Client: The target is a WbqC family protein from Bacteroidota: MEYNFLFQKKEITMKTIIHPTYFPNIEFFSNLLKSKNLIFEINDFYQKQTYRNRASIYGSNGKLKLIIPVSFSSSKKEKLKDIRICNNSNWQKNHLKSIQIAYRSSPYFEFFEDYFIEIFEEKEEFLIDITIKSIAIIFNIIEKDLKFKFTSDYQDNYNSDSDFRNLSIRNRRAKKNLIKPYSQVFETEHGFISNLSVIDLIFNEGLNSVNYFNKTNT

The starting nanobody, numbered sequentially along its chain, is: EVQLVESGGGLVQAGGSLRLSCAASGFTLSDYNNYWYRQAPGKEREWVAAIGSKGITAYADSVKGRFTISRDNSKNTVYLQMNSLKPEDTAVYYCNVSIRLNLFSNASYWGQGTQVTVSS

In silico complex, binder last:
């Protein structure tokens, strides 16, 4: 019989203000998928040691960080949109190799590997270009449309139902143990590791990962 | 001109089998991942099976062990062999290919769909 009228009305108008992040974690990505009006916050200041330039995957020795090297001085505040990638190192080859090694034995590796080879073929000048591409590739893999806008300026405050900018911060006081388990390549070695990059879910679950996110929409 | 044409749907009793076909023209199926989706009345379209360009197959949990996807490259045709059919398999079945245009977009091609009805 019925009865989610209030929930449905709320969905029609909700903005989602959120930083673009690198191969976002499962919690972060769940909020991207729920969004009806996605707005990437690119005018906030860059902060070191955040998901703005880093992702976590499941390597053979446990959690492995992929860190995009950026040209940033902590003595000067720069907006996220203005952060440049430091292409002096072979970071693209290193990240691709790390992903390949981590997921080569996963069930869906050969279905999706080419998406990841392609995203690292071209050098990018700005951090947000690679982080937004990393999000777009995931949406392409799961056959969902990514529609978004950018903030035009920085605003301190948004409605609390719209402000998701805290999701880029590591070690948040979120409900840490509520990411539902799924099979992972190295789980016999190191157990289940929660809230890794969504690419861990995709390589292990393929298109069944859409059902995973539908269950989190309660 | 890219076209996908499904055939082979019909009415079948529970426990029975059907074989769906999807003939492609205007491109080479084996260059891309090929998908089967289905949509029951009043429900969202759901993924059923995939065959990759290198021949690797994958299945939704609800159909594993019962359905088999295959491709005949000489006929540019992908198949879905559906065995041990259940009433909950009743749906319109769609063939799909996503051809990557760039990092931000795919060109997604769909057939017209073929109805599968499984009676109890």
């Amino acid at each position: 019989m019925e009865y989610n009228f209030l929930f449905q009305k709320k969905e029609i108008t909700m903005k989602t203000i959120i930083h673009p992040t690198y191969f976002p974690n499962i919690e972060f990505f769940s909020n991207l998928l729920k969004s009806k009006n996605l707005i990437f916050e690119i005018n906030d200041f860059y902060q070191k040691q955040t998901y703005r330039n880093r992702a976590s995957i499941y390597g053979s020795n446990g959690k492995l960080k992929l860190i995009i090297p950026v040209s940033f001085s902590s003595s000067k505040k720069e907006k996220l949109k203005d952060i440049r990638i430091c292409n002096n190192s072979n970071w693209q080859k290193n990240h691709l190799k790390s992903i390949q090694i981590a997921y080569r034995s996963s069930p869906y590796f050969e279905f999706f590997e080419d998406y990841f080879i392609e995203i690292f073929e071209e050098k990018e000048e700005f951090l947000i270009d690679i982080t937004i591409k990393s999000i777009a590739i995931i949406f392409n893999i799961i056959e969902k449309d990514l529609k978004f806008k950018f903030t035009s300026d920085y605003q301190d405050n948004y409605n609390s139902d719209s402000d998701f900018r805290n999701l880029s911060i590591r070690n948040r006081r979120a409900k840490k143990n509520l990411i539902k388990p799924y099979s992972q390549v190295f789980e016999t070695e190191h157990g289940f590791i929660s809230n890794l990059s969504v690419i861990d879910l995709i390589f292990n679950e393929g298109l069944n990962s859409v059902n995973y996110f539908n269950k989190t929409n309660t | 001109e890219v076209q996908l044409v499904e055939s082979g749907g019909g009415l079948v009793q529970a426990g029975g089998s059907l074989r769906l076909s999807c003939a492609a023209s205007g491109f080479t199926l084996s260059d891309y991942n090929n998908y089967w989706y289905r949509q029951a009345p009043g429900k969202e379209r759901e993924w059923v099976a995939a065959i990759g360009s290198k021949g690797i197959t994958a299945y939704a949990d609800s159909v594993k062990g019962r359905f088999t996807i295959s491709r005949d490259n000489s006929k540019n045709t992908v198949y879905l062999q559906m065995n041990s059919l259940k009433p909950e398999d009743t749906a319109v079945y769609y063939c799909n290919v996503s051809i990557r245009l760039n990092l931000f977009s795919n060109a997604s091609y769909w057939g017209q769909g073929t109805q599968v009805t499984v009676s109890s």

Where does it sit?

Consultant: On helices and adjoining loops. The target offers hydrophobic F111, Y115, I137 and L207, polar N140, and acidic E110, E118, E143 and D145. All structures and outcomes here are computed, not measured.

Client: The first trial makes I51T and T57N in CDR2, where both residues graze target F111. Is the pair expected to enhance or reduce affinity?

Consultant: Neither is expected, so the starting design stays. The replacements also only graze F111, which suggests these positions contribute little.

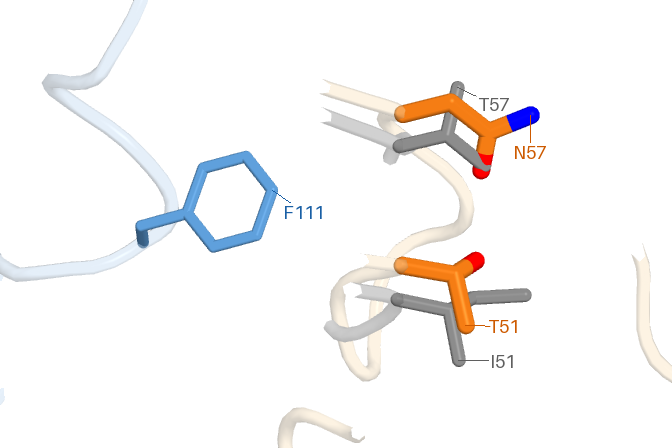
I51T and T57N near target F111, with old side chains gray, new ones orange and target residues blue. In every panel, a dashed line is a polar contact in that particular model; some don't hold up in repeat predictions, and the text doesn't count them.

Client: Next come I56K and N106R. CDR2's I56 rests on target E110 and F111, and CDR3's N106 on target N140. Does this variant bind more or less avidly?

Consultant: More avidly, by prediction, and both edits are kept. K56 retains those contacts and hydrogen-bonds to the target's P107 backbone. R106 hydrogen-bonds to the target's E143 backbone and forms a salt bridge with D145. Positive charges plausibly suit these acidic patches, though neither edit can take sole credit.

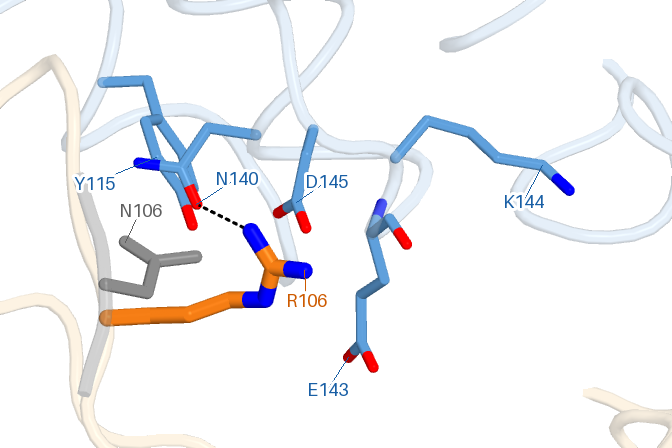
N106R beside target N140, E143 and D145.

Client: G52 in CDR2 lightly touches target F111. Describe how G52L binds compared with the best design so far.

Consultant: It is predicted to bind more weakly and is dropped. Leucine contacts target E110 and F111, but binder N33 loses its hydrogen bond to the F111 backbone. The added bulk may disturb that fit.

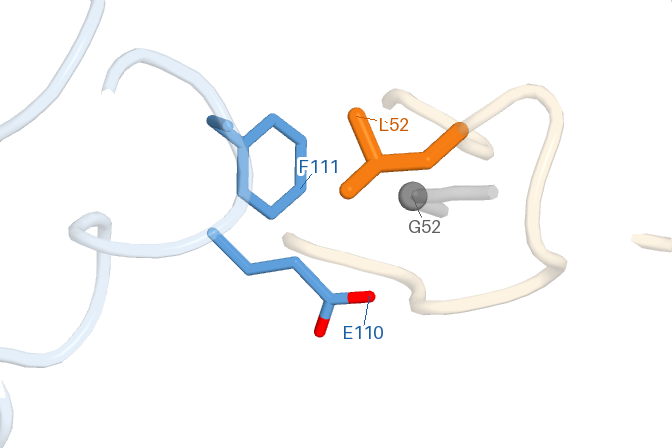
G52L beside target E110 and F111.

Client: In CDR3, S98 skims target E143, while F104 lies against target K133 and A136. What should S98V with F104Y do to affinity?

Consultant: They are expected to enhance it, and both carry forward. Valine and tyrosine touch the same partners as before, so the contacts explain neither the gain nor which edit supplies it.

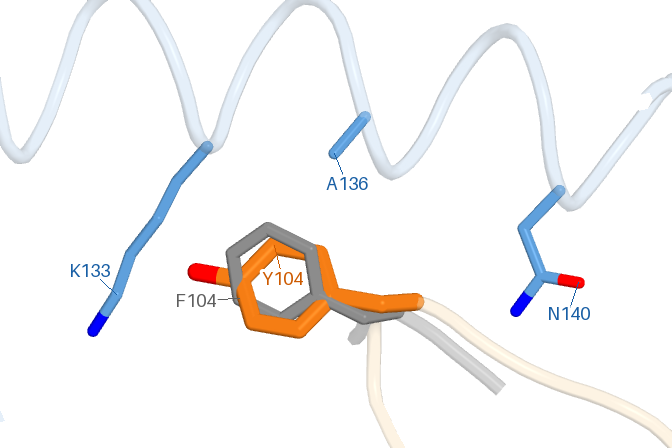
F104Y beside target K133, A136 and N140.

Client: CDR1's N33 lies on target F111 and hydrogen-bonds to its backbone, and K56 touches it too. Is binding more or less avid with N33W and K56R?

Consultant: Far less avid in the prediction, so both are discarded. Tryptophan still meets F111 but loses the hydrogen bond, and arginine trades F111 for a salt bridge with target E110. Either could be responsible.

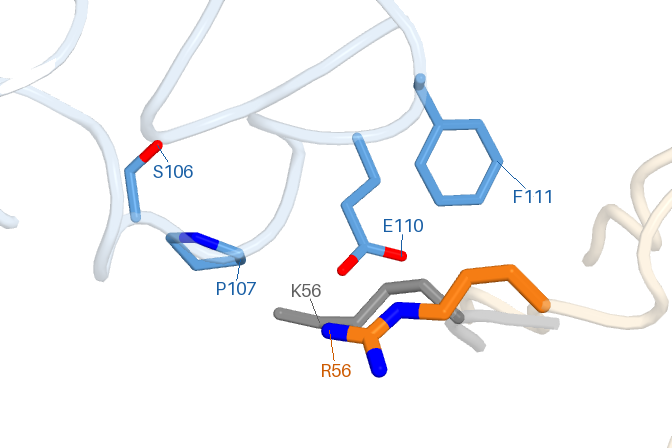
K56R near target P107, E110 and F111.

Client: Y104 sits on target K133 and A136, and R106 engages target N140, E143, K144 and D145. How does reverting both, with Y104F and R106N, compare?

Consultant: Modelled binding is weaker, so neither is kept. Phenylalanine holds the same contacts, but asparagine loses the salt bridge, and the backbones of binder N102 and S105 lose their hydrogen bonds to target N140. Arginine may help hold the loop in place.

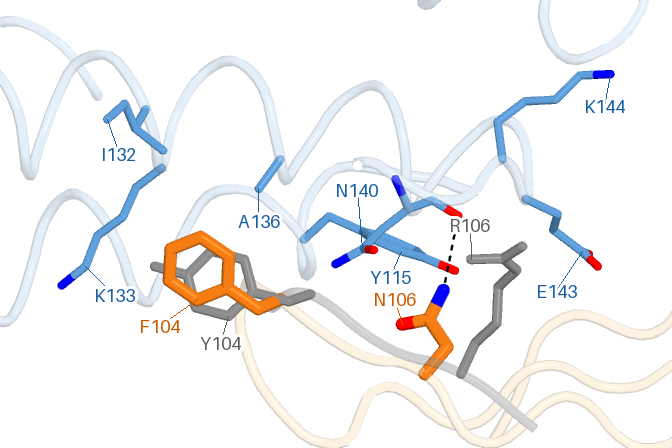
R106N and Y104F near target K133, A136, N140 and E143.

Client: R106K preserves the charge that pairs with target D145. Is it expected to enhance or reduce affinity?

Consultant: A large reduction is expected, and arginine stays. Lysine pairs with target E143 instead, and binder N102 and S105 again lose their bonds to target N140. Charge alone seems insufficient. Arginine's broad guanidinium group can bond with several partners at once.

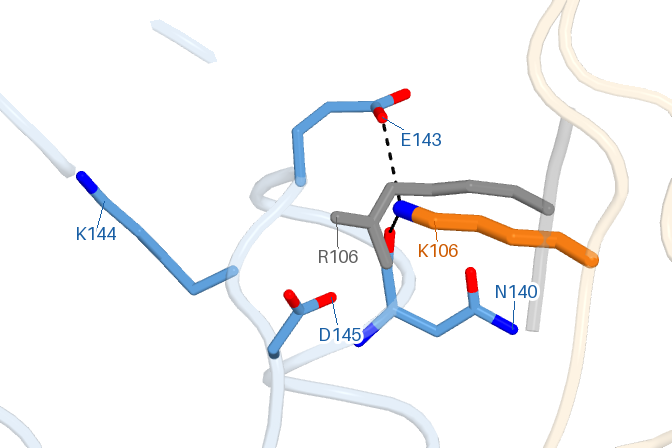
R106K beside target N140, E143 and D145.

Client: Y104L replaces the ring lying on target K133 and A136. More avid or less?

Consultant: Less avid, as computed, so tyrosine remains. Leucine only brushes those residues, and the same backbone bonds to target N140 disappear. A flat ring probably covers this helix better and steadies the loop.

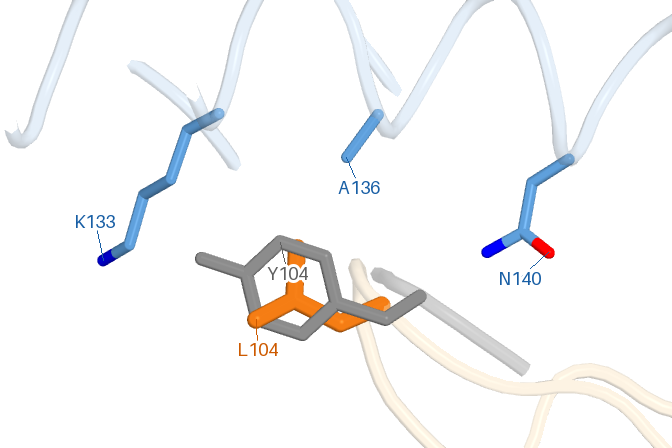
Y104L beside target K133, A136 and N140.

Client: S30 in CDR1 has no lasting contact with the target. Describe how S30G binds.

Consultant: Its predicted binding matches the best design so far, which stands. Glycine makes no lasting contact either, so the position appears peripheral.

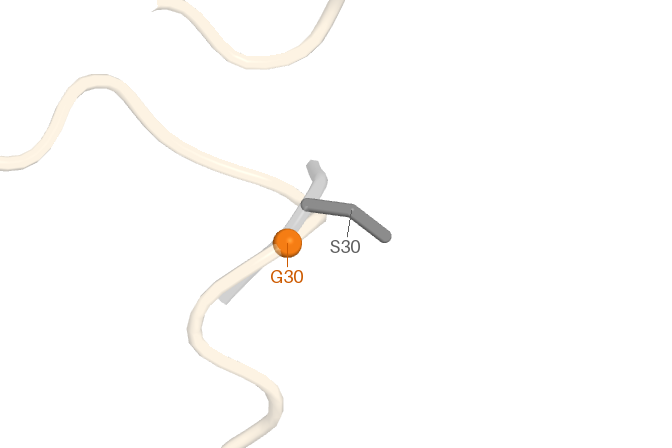
S30G, with no target residue close enough to draw.

Client: CDR1's Y35 rests against target L207. What is expected of Y35D?

Consultant: Enhanced affinity is expected, and it becomes the best design so far. Aspartate hardly reaches L207, while binder L103 gains contact with target Y115, and binder Y104 with target I137. Removing the ring might let CDR3 settle, but those contacts also appear with the neutral S30G, so the cause is unclear.

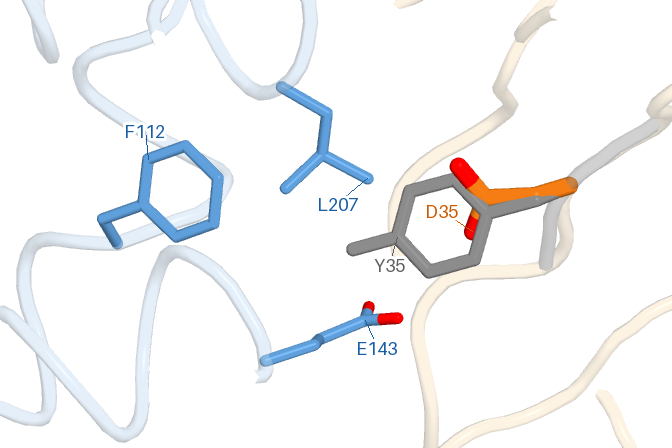
Y35D near target F112, E143 and L207.

Client: CDR2's K54 grazes target E110 and E113, and Y104 now covers target K133, A136 and I137. Do K54N and Y104F make binding more or less avid?

Consultant: Much less avid, by prediction, and both are rejected. Asparagine grazes only E110, and phenylalanine keeps just A136. Binder N33 and S105 lose their hydrogen bonds, and binder D35 comes close to the like-charged target E143. This trial cannot apportion the loss.

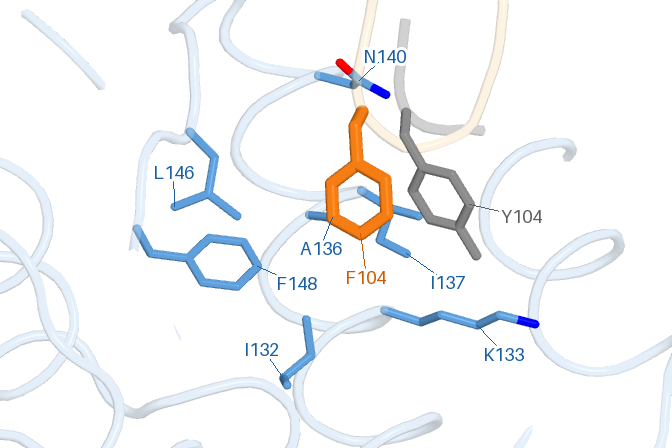
Y104F near target K133, A136 and I137.

Client: G52 skims target F111, and the backbone of CDR3's S105 bonds to target N140. How does G52L with S105L compare?

Consultant: It is predicted to bind far more weakly and is set aside. No reliable pose emerges, so there are no contacts to interpret. G52L was unfavorable alone, and the share due to S105L is unknown.

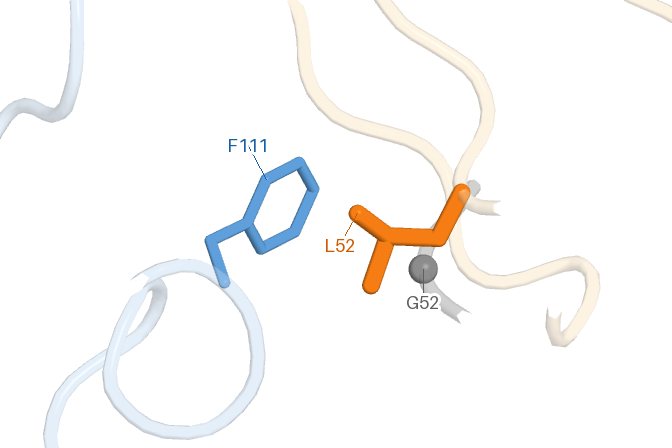
G52L near target F111.

Client: And K54N alone, at that light contact with target E110 and E113? Enhancing or reducing?

Consultant: It is expected to be strongly reducing, so lysine stays. Binder N33 again loses its bond to target F111, and binder D35 approaches target E143. This edit could account for the loss when paired with Y104F. Lysine's charge may help orient the binder over the acidic helix despite little direct contact.

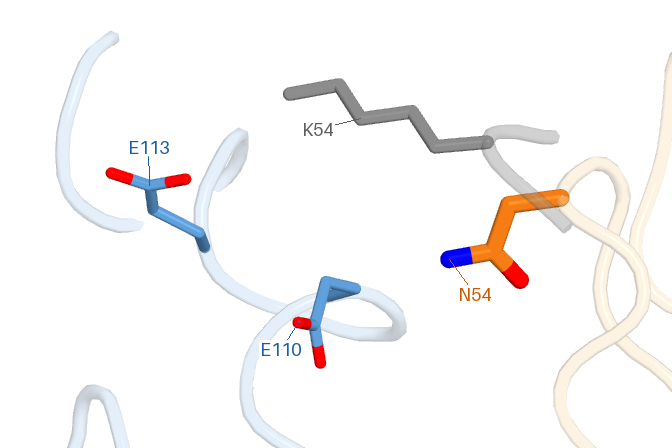
K54N near target E110 and E113.

Client: CDR2's Y59 brushes target Y108. CDR3's R100 lies on target Y115 and forms a salt bridge with E118. Is Y59F with R100I more or less avid?

Consultant: Less avid in the model, so neither carries forward. F59 has no stable contact. I100 touches target Y115 and N140 but cannot pair with E118, and binder L103 loses much of its packing. New salt bridges from binder K54 to target E113 and D114 do not compensate. R100I is the likelier cause, though it is not isolated.

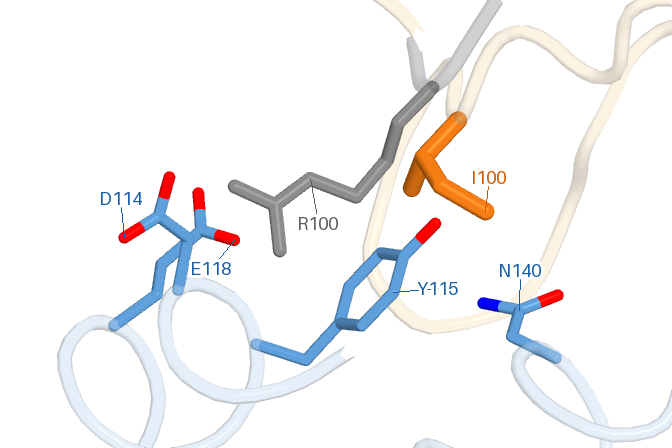
R100I near target Y115, E118 and N140.

Client: CDR3's L103 nestles among target Y115, E118, I119 and I137, while R106 bridges to target D145. Describe binding with L103R and R106N.

Consultant: It is predicted to be much weaker, and both are dropped. R103 keeps E118 but loses the hydrophobic contacts and sits near the positive target K133. N106 loses the salt bridge, and binder N102 and S105 lose their bonds to target N140. Both edits probably contribute.

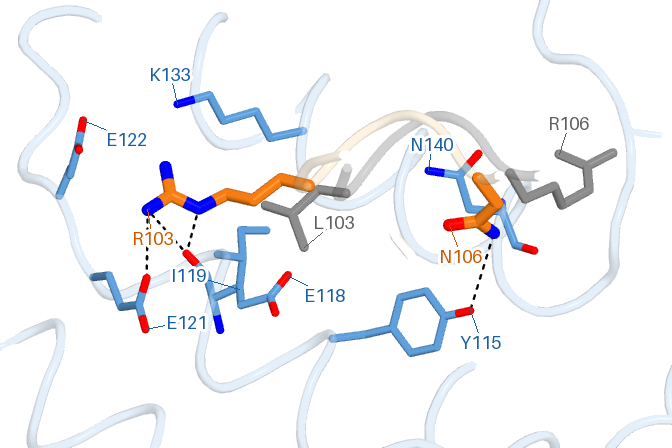
L103R and R106N near target E118, I119, K133 and N140.

Client: K56 contacts target P107, E110 and F111, and L103 occupies that same hydrophobic patch. What should K56I with L103I do to affinity?

Consultant: They are expected to reduce it, so neither is kept. I56 gives up P107 and the positive charge. I103 swaps target Y115 for K133, and binder Y104 loses target I137. Isoleucine's earlier branching may fit less well, but the two effects cannot be separated.

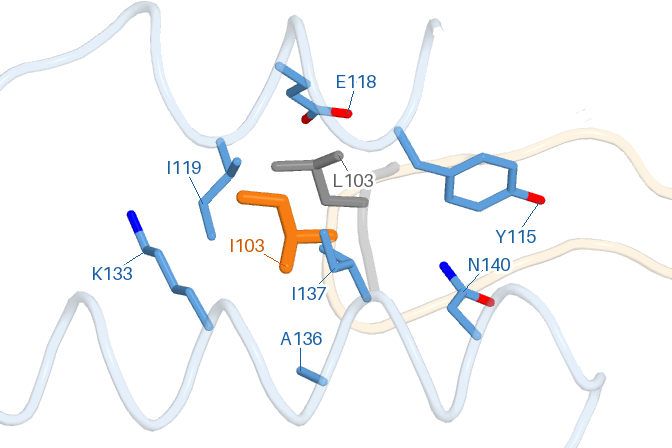
L103I near target Y115, I119, K133 and I137.

Client: Which design is best overall?

Consultant: The one carrying Y35D, I56K, S98V, F104Y and N106R. It is predicted to bind far better than the start, with moderate confidence in the interface: EVQLVESGGGLVQAGGSLRLSCAASGFTLSDYNNDWYRQAPGKEREWVAAIGSKGKTAYADSVKGRFTISRDNSKNTVYLQMNSLKPEDTAVYYCNVVIRLNLYSRASYWGQGTQVTVSS

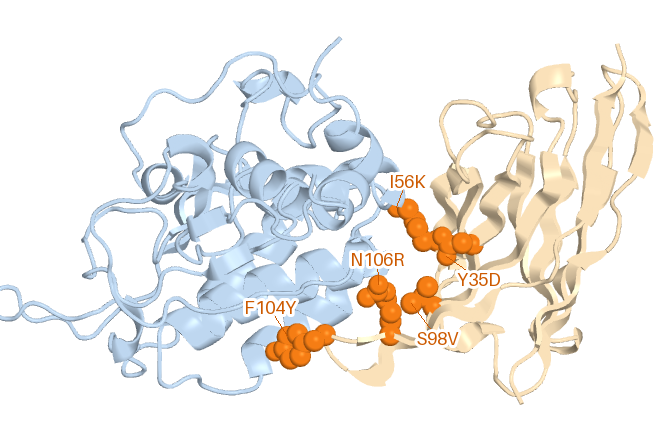
The final complex, target pale blue and binder pale orange, with changed side chains as orange spheres.

Client: What does this target want from a binder?

Consultant: The predictions favor a CDR3 that combines hydrophobic packing with well-placed charge. That means leucine at 103 against target Y115, I119 and I137, a ring at 104 over target A136, preferably tyrosine, and arginines at 100 and 106 for target E118 and D145. The loop's backbone should stay bonded to target N140.

Around target F111, they favor binder N33 for its hydrogen bond, glycine at 52, and lysines at 54 and 56 near the acidic helix. Binder W47, A50 and A58 add packing but were never varied. Aspartate is preferred to tyrosine at 35, for uncertain reasons.

They disfavor bulk at 52, asparagine at 54, leucine at 104 and lysine at 106, and probably charge at 103. A new contact or a conserved charge seems to help little when existing hydrogen bonds are lost.